Side-chain swaps in a nanobody designed against a bacterial mannosyltransferase

The target was a bacterial GDP-mannose-dependent alpha-(1-6)-phosphatidylinositol monomannoside mannosyltransferase, possibly a single domain of it, with the sequence: MEEKEDFYLTASRMVPYKKIDLIVEAFSQLPDKRLIVIGDGPDMGKIRKKATKNIELLGYQPFPVLKEYMQRARAFVFAAEEDFGIIPVEAQACGTPVIAYGKGGSLETVLASETGTFFYQQTAAAIVAAVHDFERKQVSFDPLKIRKHAEKFSSQRFESEIKQYVEEKLGDFITTPADCFA

The starting binder was a 126-residue nanobody: QVQLQESGGGLVQAGGSLRLSCAASGNISDFAWVGWYRQAPGKERELVASISRSGYTNYADSVKGRFTISRDNAKNTVYLQMNSLKPEDTAVYYCAAEKVDDDDDFFSYGSSPTYWGQGTQVTVSS

Co-folded model of the target and the binder:
């Protein structure tokens, strides 16, 4: 696992329920904290208008690029309510703590003070407070323990990888990714 | 249905240059990103360079400073300019792209690229 760098990361499709605009608004109020945003979608125009100099919008990126950012990020920020969000689990599989909205699937996949921290309102102010709370508690986040925790959700990650593997295999003679059944 | 067609491969001596082209049958500005992968004999396929819809570029460490990716939307073509070529750059180079439906609630991170070209051989002799 790579050493963590001093930036925050969020990555998702930019649709309204993902609340990327709230994350960007929060970090516009935290000019000394760097935010990298990966993704694109209908909300991109609104997000660009809110982005300040500390916020870098990369658009969609190939998965190897996203994985490298996840491995290097100080924390991953997730503001959506979902039954199960694969991206916060992928961030934890990279040893990266998650600052998550504490409702829905995040309550099952993120462990407070061990693999991440929660905020309980989908507002920019709640995200700002959660970033400050995360930084006060950061010594408790061990990348190896976070990655080990993410292994509990390997079946959901496996299902996603199998779906892609089958689609690639049926599509052509594409080199198979590493063992999808490991 | 989108098709990607690579061209510009061939044999070149070390220190030389080649320019790969990837022509798309659809509108290339509709892709989230377009990029180049390569696969040397006996090695895993690796991402070499990519360019996003917004123009953000990425390069593998092994090619930084030597390779440049660019896009010409009017010609529906992505280019890989490869300078200062080394024998270890010998591989089949594949154009790849990902198209994400803006209206779809399903989003699949961790997937391989949606579209692949058939590949073009680059051979760098010492």

The site centred on a target loop running from Leu58 to Pro62 and the helix that follows it. The binder's Ala32, Trp33, Val100 and Phe107 gathered around the target's Tyr60, while CDR3 also reached toward the target's Arg13, Gln164 and Glu168. Residues are numbered sequentially along each chain, without an antibody numbering scheme.

Nothing was measured, and all structures and effects on binding were computed. Each round made one or two swaps in the parent, the best design up to that point, and was judged against it.

Round 1 made S50Y in CDR2, where the serine rested against the target's Pro62. The swap was predicted to weaken binding greatly. The variant had no reliable pose, perhaps because a phenol ring needs far more room than the serine occupied.

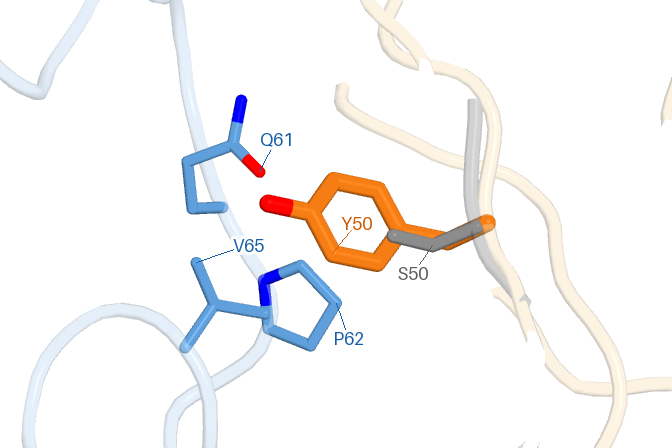
S50Y laid onto the parent's pose by target Gln61, Pro62 and Val65, with the old side chain gray, the new one orange and target residues blue. These views use one predicted model apiece and draw its polar contacts as dashes; only those that persist from model to model count as bonds in the text.

Round 2 combined A32G/S50I, replacing a CDR1 alanine that packed on the target's Tyr60 and the serine beside Pro62. A large drop in affinity was expected, and the binder could not be placed with confidence. Either the lost methyl group or the branched isoleucine could have been responsible.

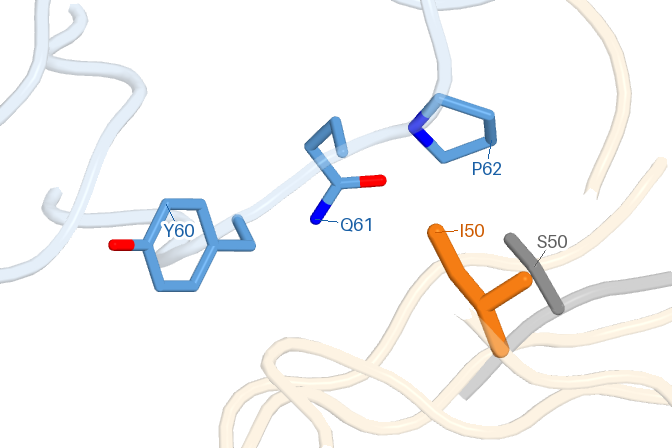
S50I with target Tyr60, Gln61 and Pro62.

In round 3, S52I changed a CDR2 serine that only grazed the target's Leu58, Tyr60 and Gln61. It was predicted to destabilize the complex, and the pose became uncertain. Light contact did not seem to mean spare room.

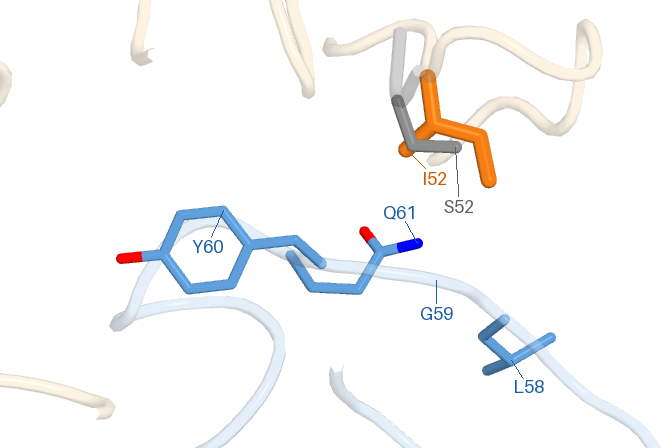
S52I with target Leu58, Gly59, Tyr60 and Gln61.

Round 4 tried S52L at the same lightly touching serine. Predicted binding weakened sharply, again without a dependable pose. As leucine and isoleucine branch differently, their shared bulk or the missing hydroxyl was the likelier problem.

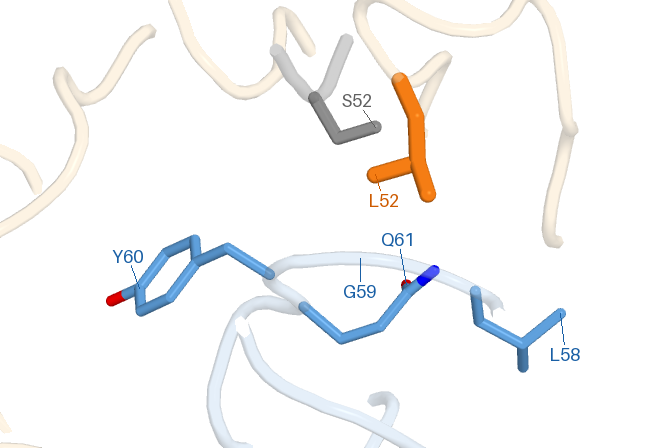
S52L with target Leu58, Gly59, Tyr60 and Gln61.

Round 5 made Y56V, replacing a CDR2 tyrosine that packed on the target's Leu58 and hydrogen-bonded to its Tyr69. Expected affinity was about unchanged, and the parent was retained. Valine kept the Leu58 contact without the hydrogen bond, suggesting that nonpolar packing was enough here.

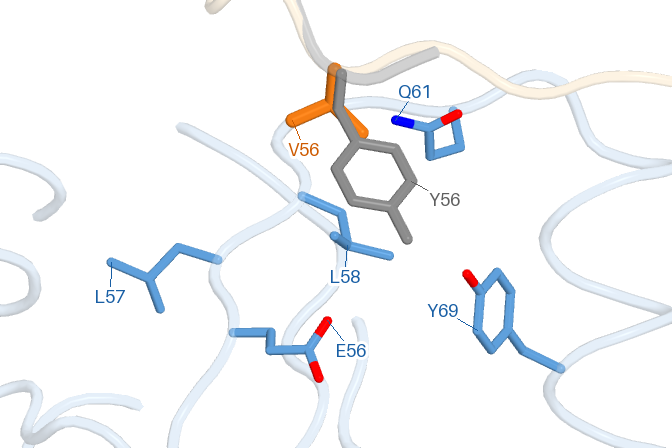
Y56V with target Glu56, Leu57, Leu58, Gln61 and Tyr69.

Round 6 paired S50N/D105P, altering the serine at the target's Pro62 and a CDR3 aspartate that brushed its Arg13 and Tyr17. The pair was predicted to destabilize the complex severely, and no trustworthy pose emerged. Even asparagine may have been too large, although proline could also have distorted CDR3.

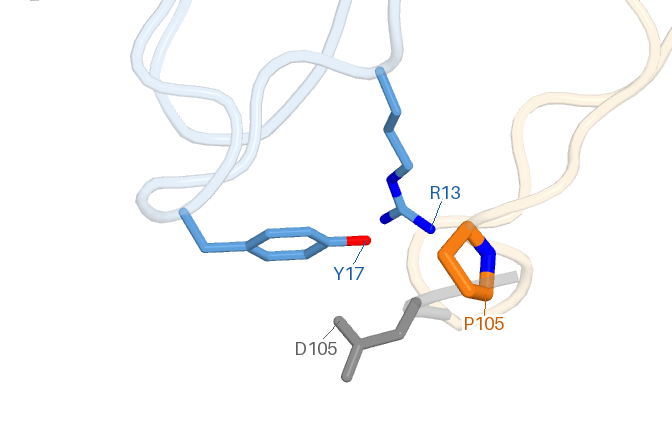
D105P laid onto the parent's pose by target Arg13 and Tyr17.

Round 7 made S50Y/F107N, where the old residues packed on the target's Pro62 and Tyr60, respectively. This was expected to reduce affinity, and the binder's position was unresolved. The loss was smaller than with S50Y alone, a difference that no contacts were available to explain.

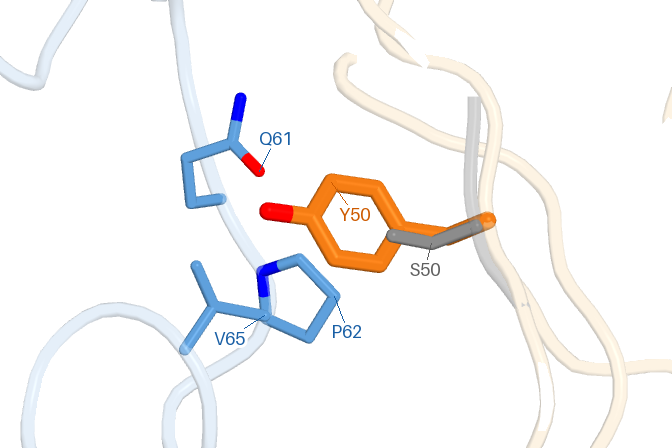
S50Y laid onto the parent's pose by target Gln61, Pro62 and Val65.

Round 8 introduced W33I/S112K. The CDR1 tryptophan had spanned the target's Tyr60, Gln61 and Pro62, and the CDR3 serine had hydrogen-bonded to its Glu168. Much weaker binding was predicted, with no settled pose. Lysine might have suited the nearby glutamate, but isoleucine probably could not cover what the broad indole had, though neither swap was isolated.

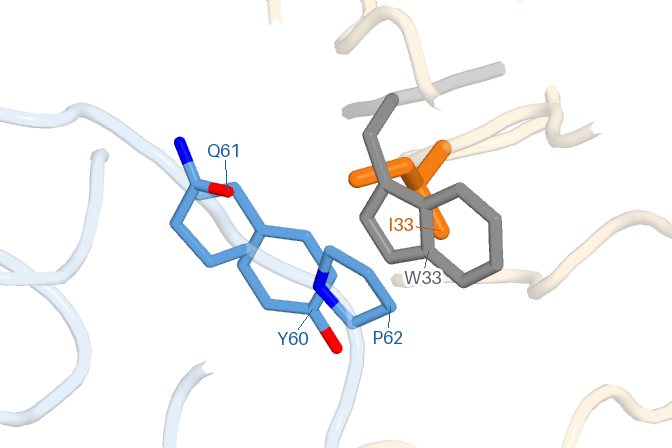
W33I with target Tyr60, Gln61 and Pro62.

In round 9, A32L/S108L replaced the alanine on the target's Tyr60 and a CDR3 serine at the fringe of its Ser160 and Gln164. The predicted stability of the complex hardly changed, so the parent stayed. Leu32 still packed on Tyr60, and Leu108 just reached the target's Ile86. The pose shifted, costing the binder its Val100 contact with Tyr60 and its Asp102 backbone bond to Arg13, which may have offset any gain.

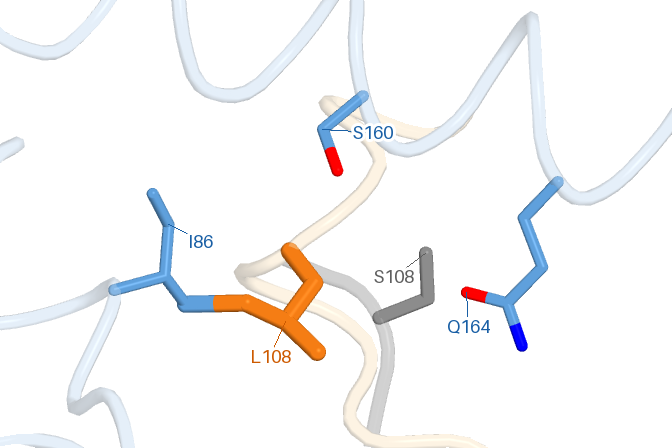
S108L with target Ile86, Ser160 and Gln164.

Round 10 made S111G, removing a CDR3 side chain that lay against the target's Gln164. The swap was predicted to strengthen binding, and this variant became the parent. The pose shifted, but the glycine made no consistent target contact, so its own contacts did not explain the gain. Its small size and flexible backbone may have let CDR3 settle more favorably.

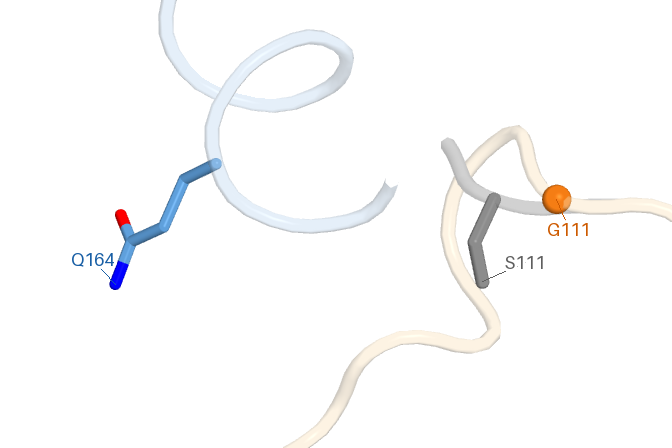
S111G with target Gln164.

In round 11, G110F replaced the neighboring glycine, which skimmed the target's Phe63. Little change in affinity was expected, and the swap was not kept. In a shifted pose the ring lay against the target's Glu90, a charged partner that probably offered it little.

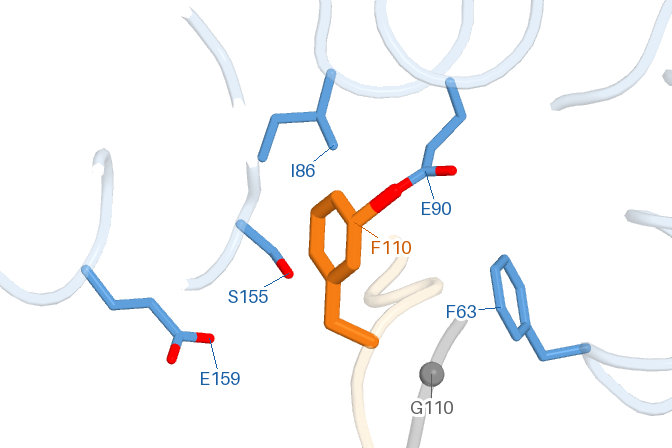
G110F with target Phe63, Ile86, Glu90, Ser155 and Glu159.

Round 12 combined W33I/K99M, changing the tryptophan across the target's Tyr60 to Pro62 and a CDR3 lysine in marginal contact with Tyr60. The complex was predicted to be strongly destabilized, and no convincing pose was found. Two large losses now shared W33I, implicating the missing tryptophan without proving its role.

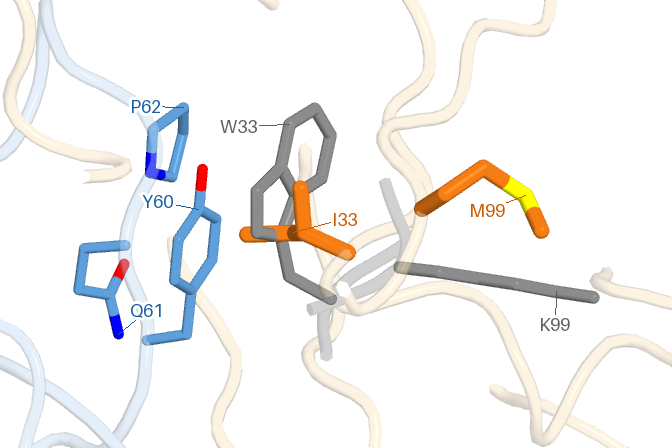
W33I/K99M with target Tyr60, Gln61 and Pro62.

Round 13 made S50R/S52G at the two CDR2 serines, one against the target's Pro62 and the other close to its Leu58, Tyr60 and Gln61. The pair was expected to reduce affinity greatly and left the pose undefined. Glycine may have contributed, but the result fitted crowding at position 50, where every larger residue had accompanied a loss.

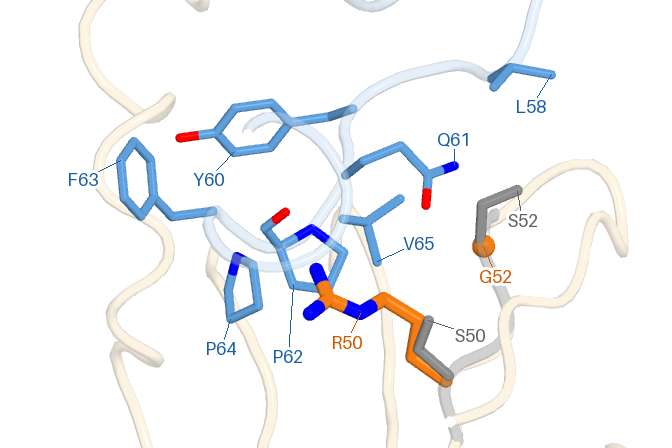
S50R/S52G laid onto the parent's pose by target Leu58 and Tyr60 through Val65.

Round 14 joined A32Y/G110F, replacing the alanine on the target's Tyr60 and the glycine near its Phe63. Together they were predicted to stabilize the complex, and both were carried forward. In a shifted pose, Tyr32 packed on the target's Asp40 as well as Tyr60, while Phe110 packed on Gln164 and made a backbone hydrogen bond to Tyr60. The binder also gained hydrogen bonds from Glu98 and the Gly111 backbone to Tyr60, and from the Asp103 backbone to Arg13, while its Phe106 left the target's Ser12 and Tyr60. Since G110F alone had been neutral in the same parent, Tyr32 appeared to make the difference, possibly in cooperation with Phe110.

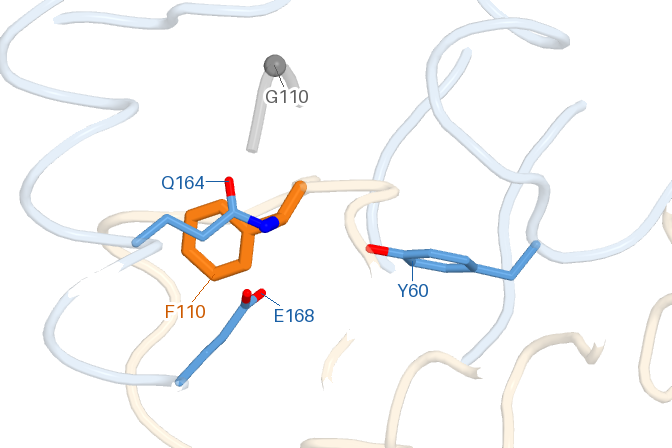
G110F with target Tyr60, Gln164 and Glu168, the old binder laid onto the new pose.

In round 15, S54A removed the hydroxyl from a CDR2 serine at the edge of the target's Leu58 and Gly59. Weaker binding was predicted. Alanine made the same faint contacts, and the shifted pose even added hydrogen bonds from the binder's Tyr32 to Arg13 and from its Ser52 to the Leu58 backbone. The contacts therefore did not account for the loss.

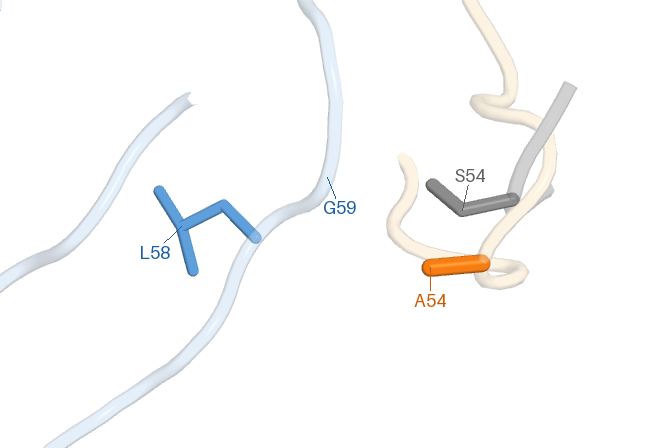
S54A with target Leu58 and Gly59.

Round 16 made Y32A/Y56F. The first tyrosine had packed on the target's Asp40 and Tyr60, and the second had packed on Leu58 and Gln61 and hydrogen-bonded to Tyr69. The pair was predicted to destabilize the complex. Ala32 reached only Tyr60, and Phe56 kept its packing but lost the hydrogen bond. As the pose moved, the binder's Asp102 backbone bonded to Arg13, but Glu98 and Gly111 lost their bonds to Tyr60, and Gly111 lost a backbone bond with the target's Phe63. Because the Tyr69 bond had seemed dispensable in round 5, removing Tyr32 was the likelier cause.

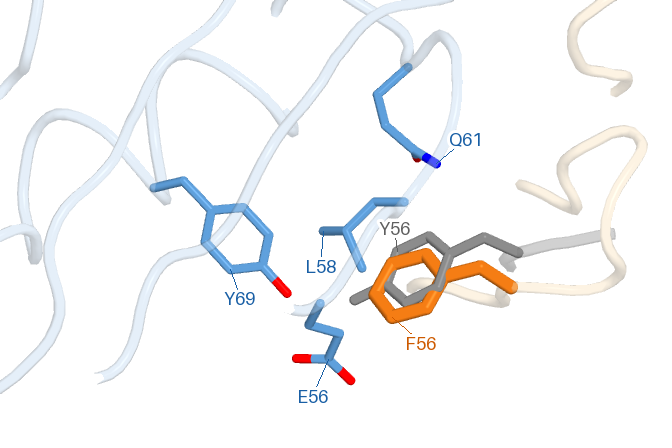
Y56F with target Glu56, Leu58, Gln61 and Tyr69.

Round 17 introduced F106Y/S112H in CDR3. The phenylalanine grazed the target's Lys163, and the serine by now had no persistent target contact. The swaps were expected to enhance affinity, and both were kept. Tyr106 lay loosely by the target's Ser160 and Lys163, while His112 packed on its Phe63. Contact between those two rings was a plausible source of the gain, though neither swap was tried alone.

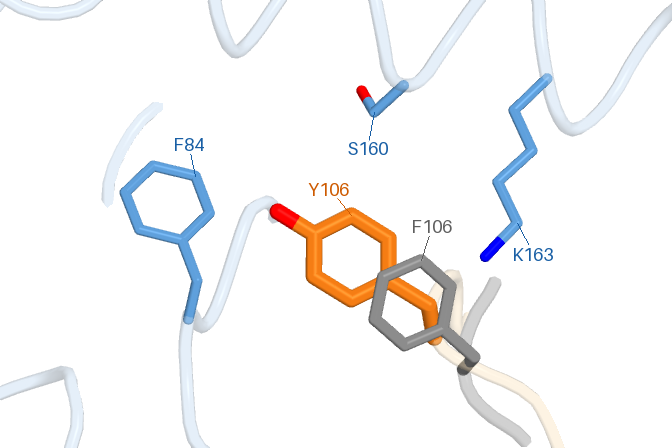
F106Y with target Phe84, Ser160 and Lys163.

This variant was the best design overall. It carried A32Y/F106Y/G110F/S111G/S112H, had a confidently modelled interface and was predicted to bind far more strongly than the starting nanobody.

Its sequence was: QVQLQESGGGLVQAGGSLRLSCAASGNISDFYWVGWYRQAPGKERELVASISRSGYTNYADSVKGRFTISRDNAKNTVYLQMNSLKPEDTAVYYCAAEKVDDDDDYFSYFGHPTYWGQGTQVTVSS

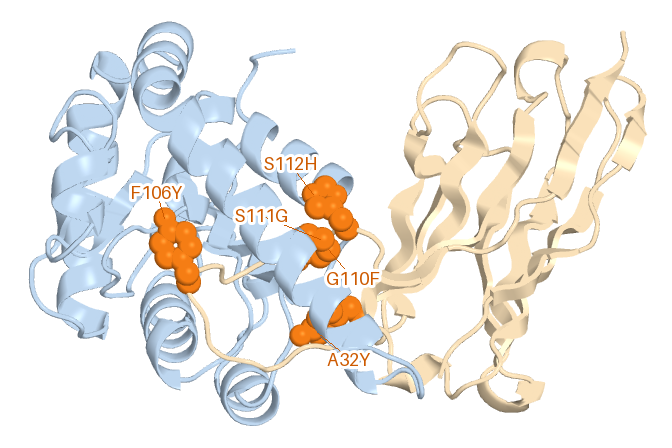
The final complex, with the target pale blue, the binder pale orange and side chains that differ from the start as orange spheres.

Taken together, the predictions favored a binder that surrounded the target's Tyr60 and Pro62. That meant broad aromatic side chains at binder positions 32 and 33, with Tyr32 extending to the target's Asp40, which also formed a salt bridge with the binder's Arg53. They favored small serines at positions 50 and 52 and keeping the serine at 54, whereas position 56 accepted valine as well as tyrosine against the target's Leu58.

In CDR3, the favored arrangement was a flexible glycine at 111 among ring-bearing residues. Tyr109 packed on the target's Ser12, Ile38, Tyr60, Leu66 and Ile87, Phe107 and Phe110 lay along the helix bearing Gln164, and His112 met Phe63. Hydrogen bonds to the target's Tyr60 and Arg13, many from the binder's backbone, accompanied this packing. The changes to avoid, by these predictions, were added bulk at binder positions 50 and 52 and, less certainly because they were only tested in pairs, loss of the rings at 32 and 33.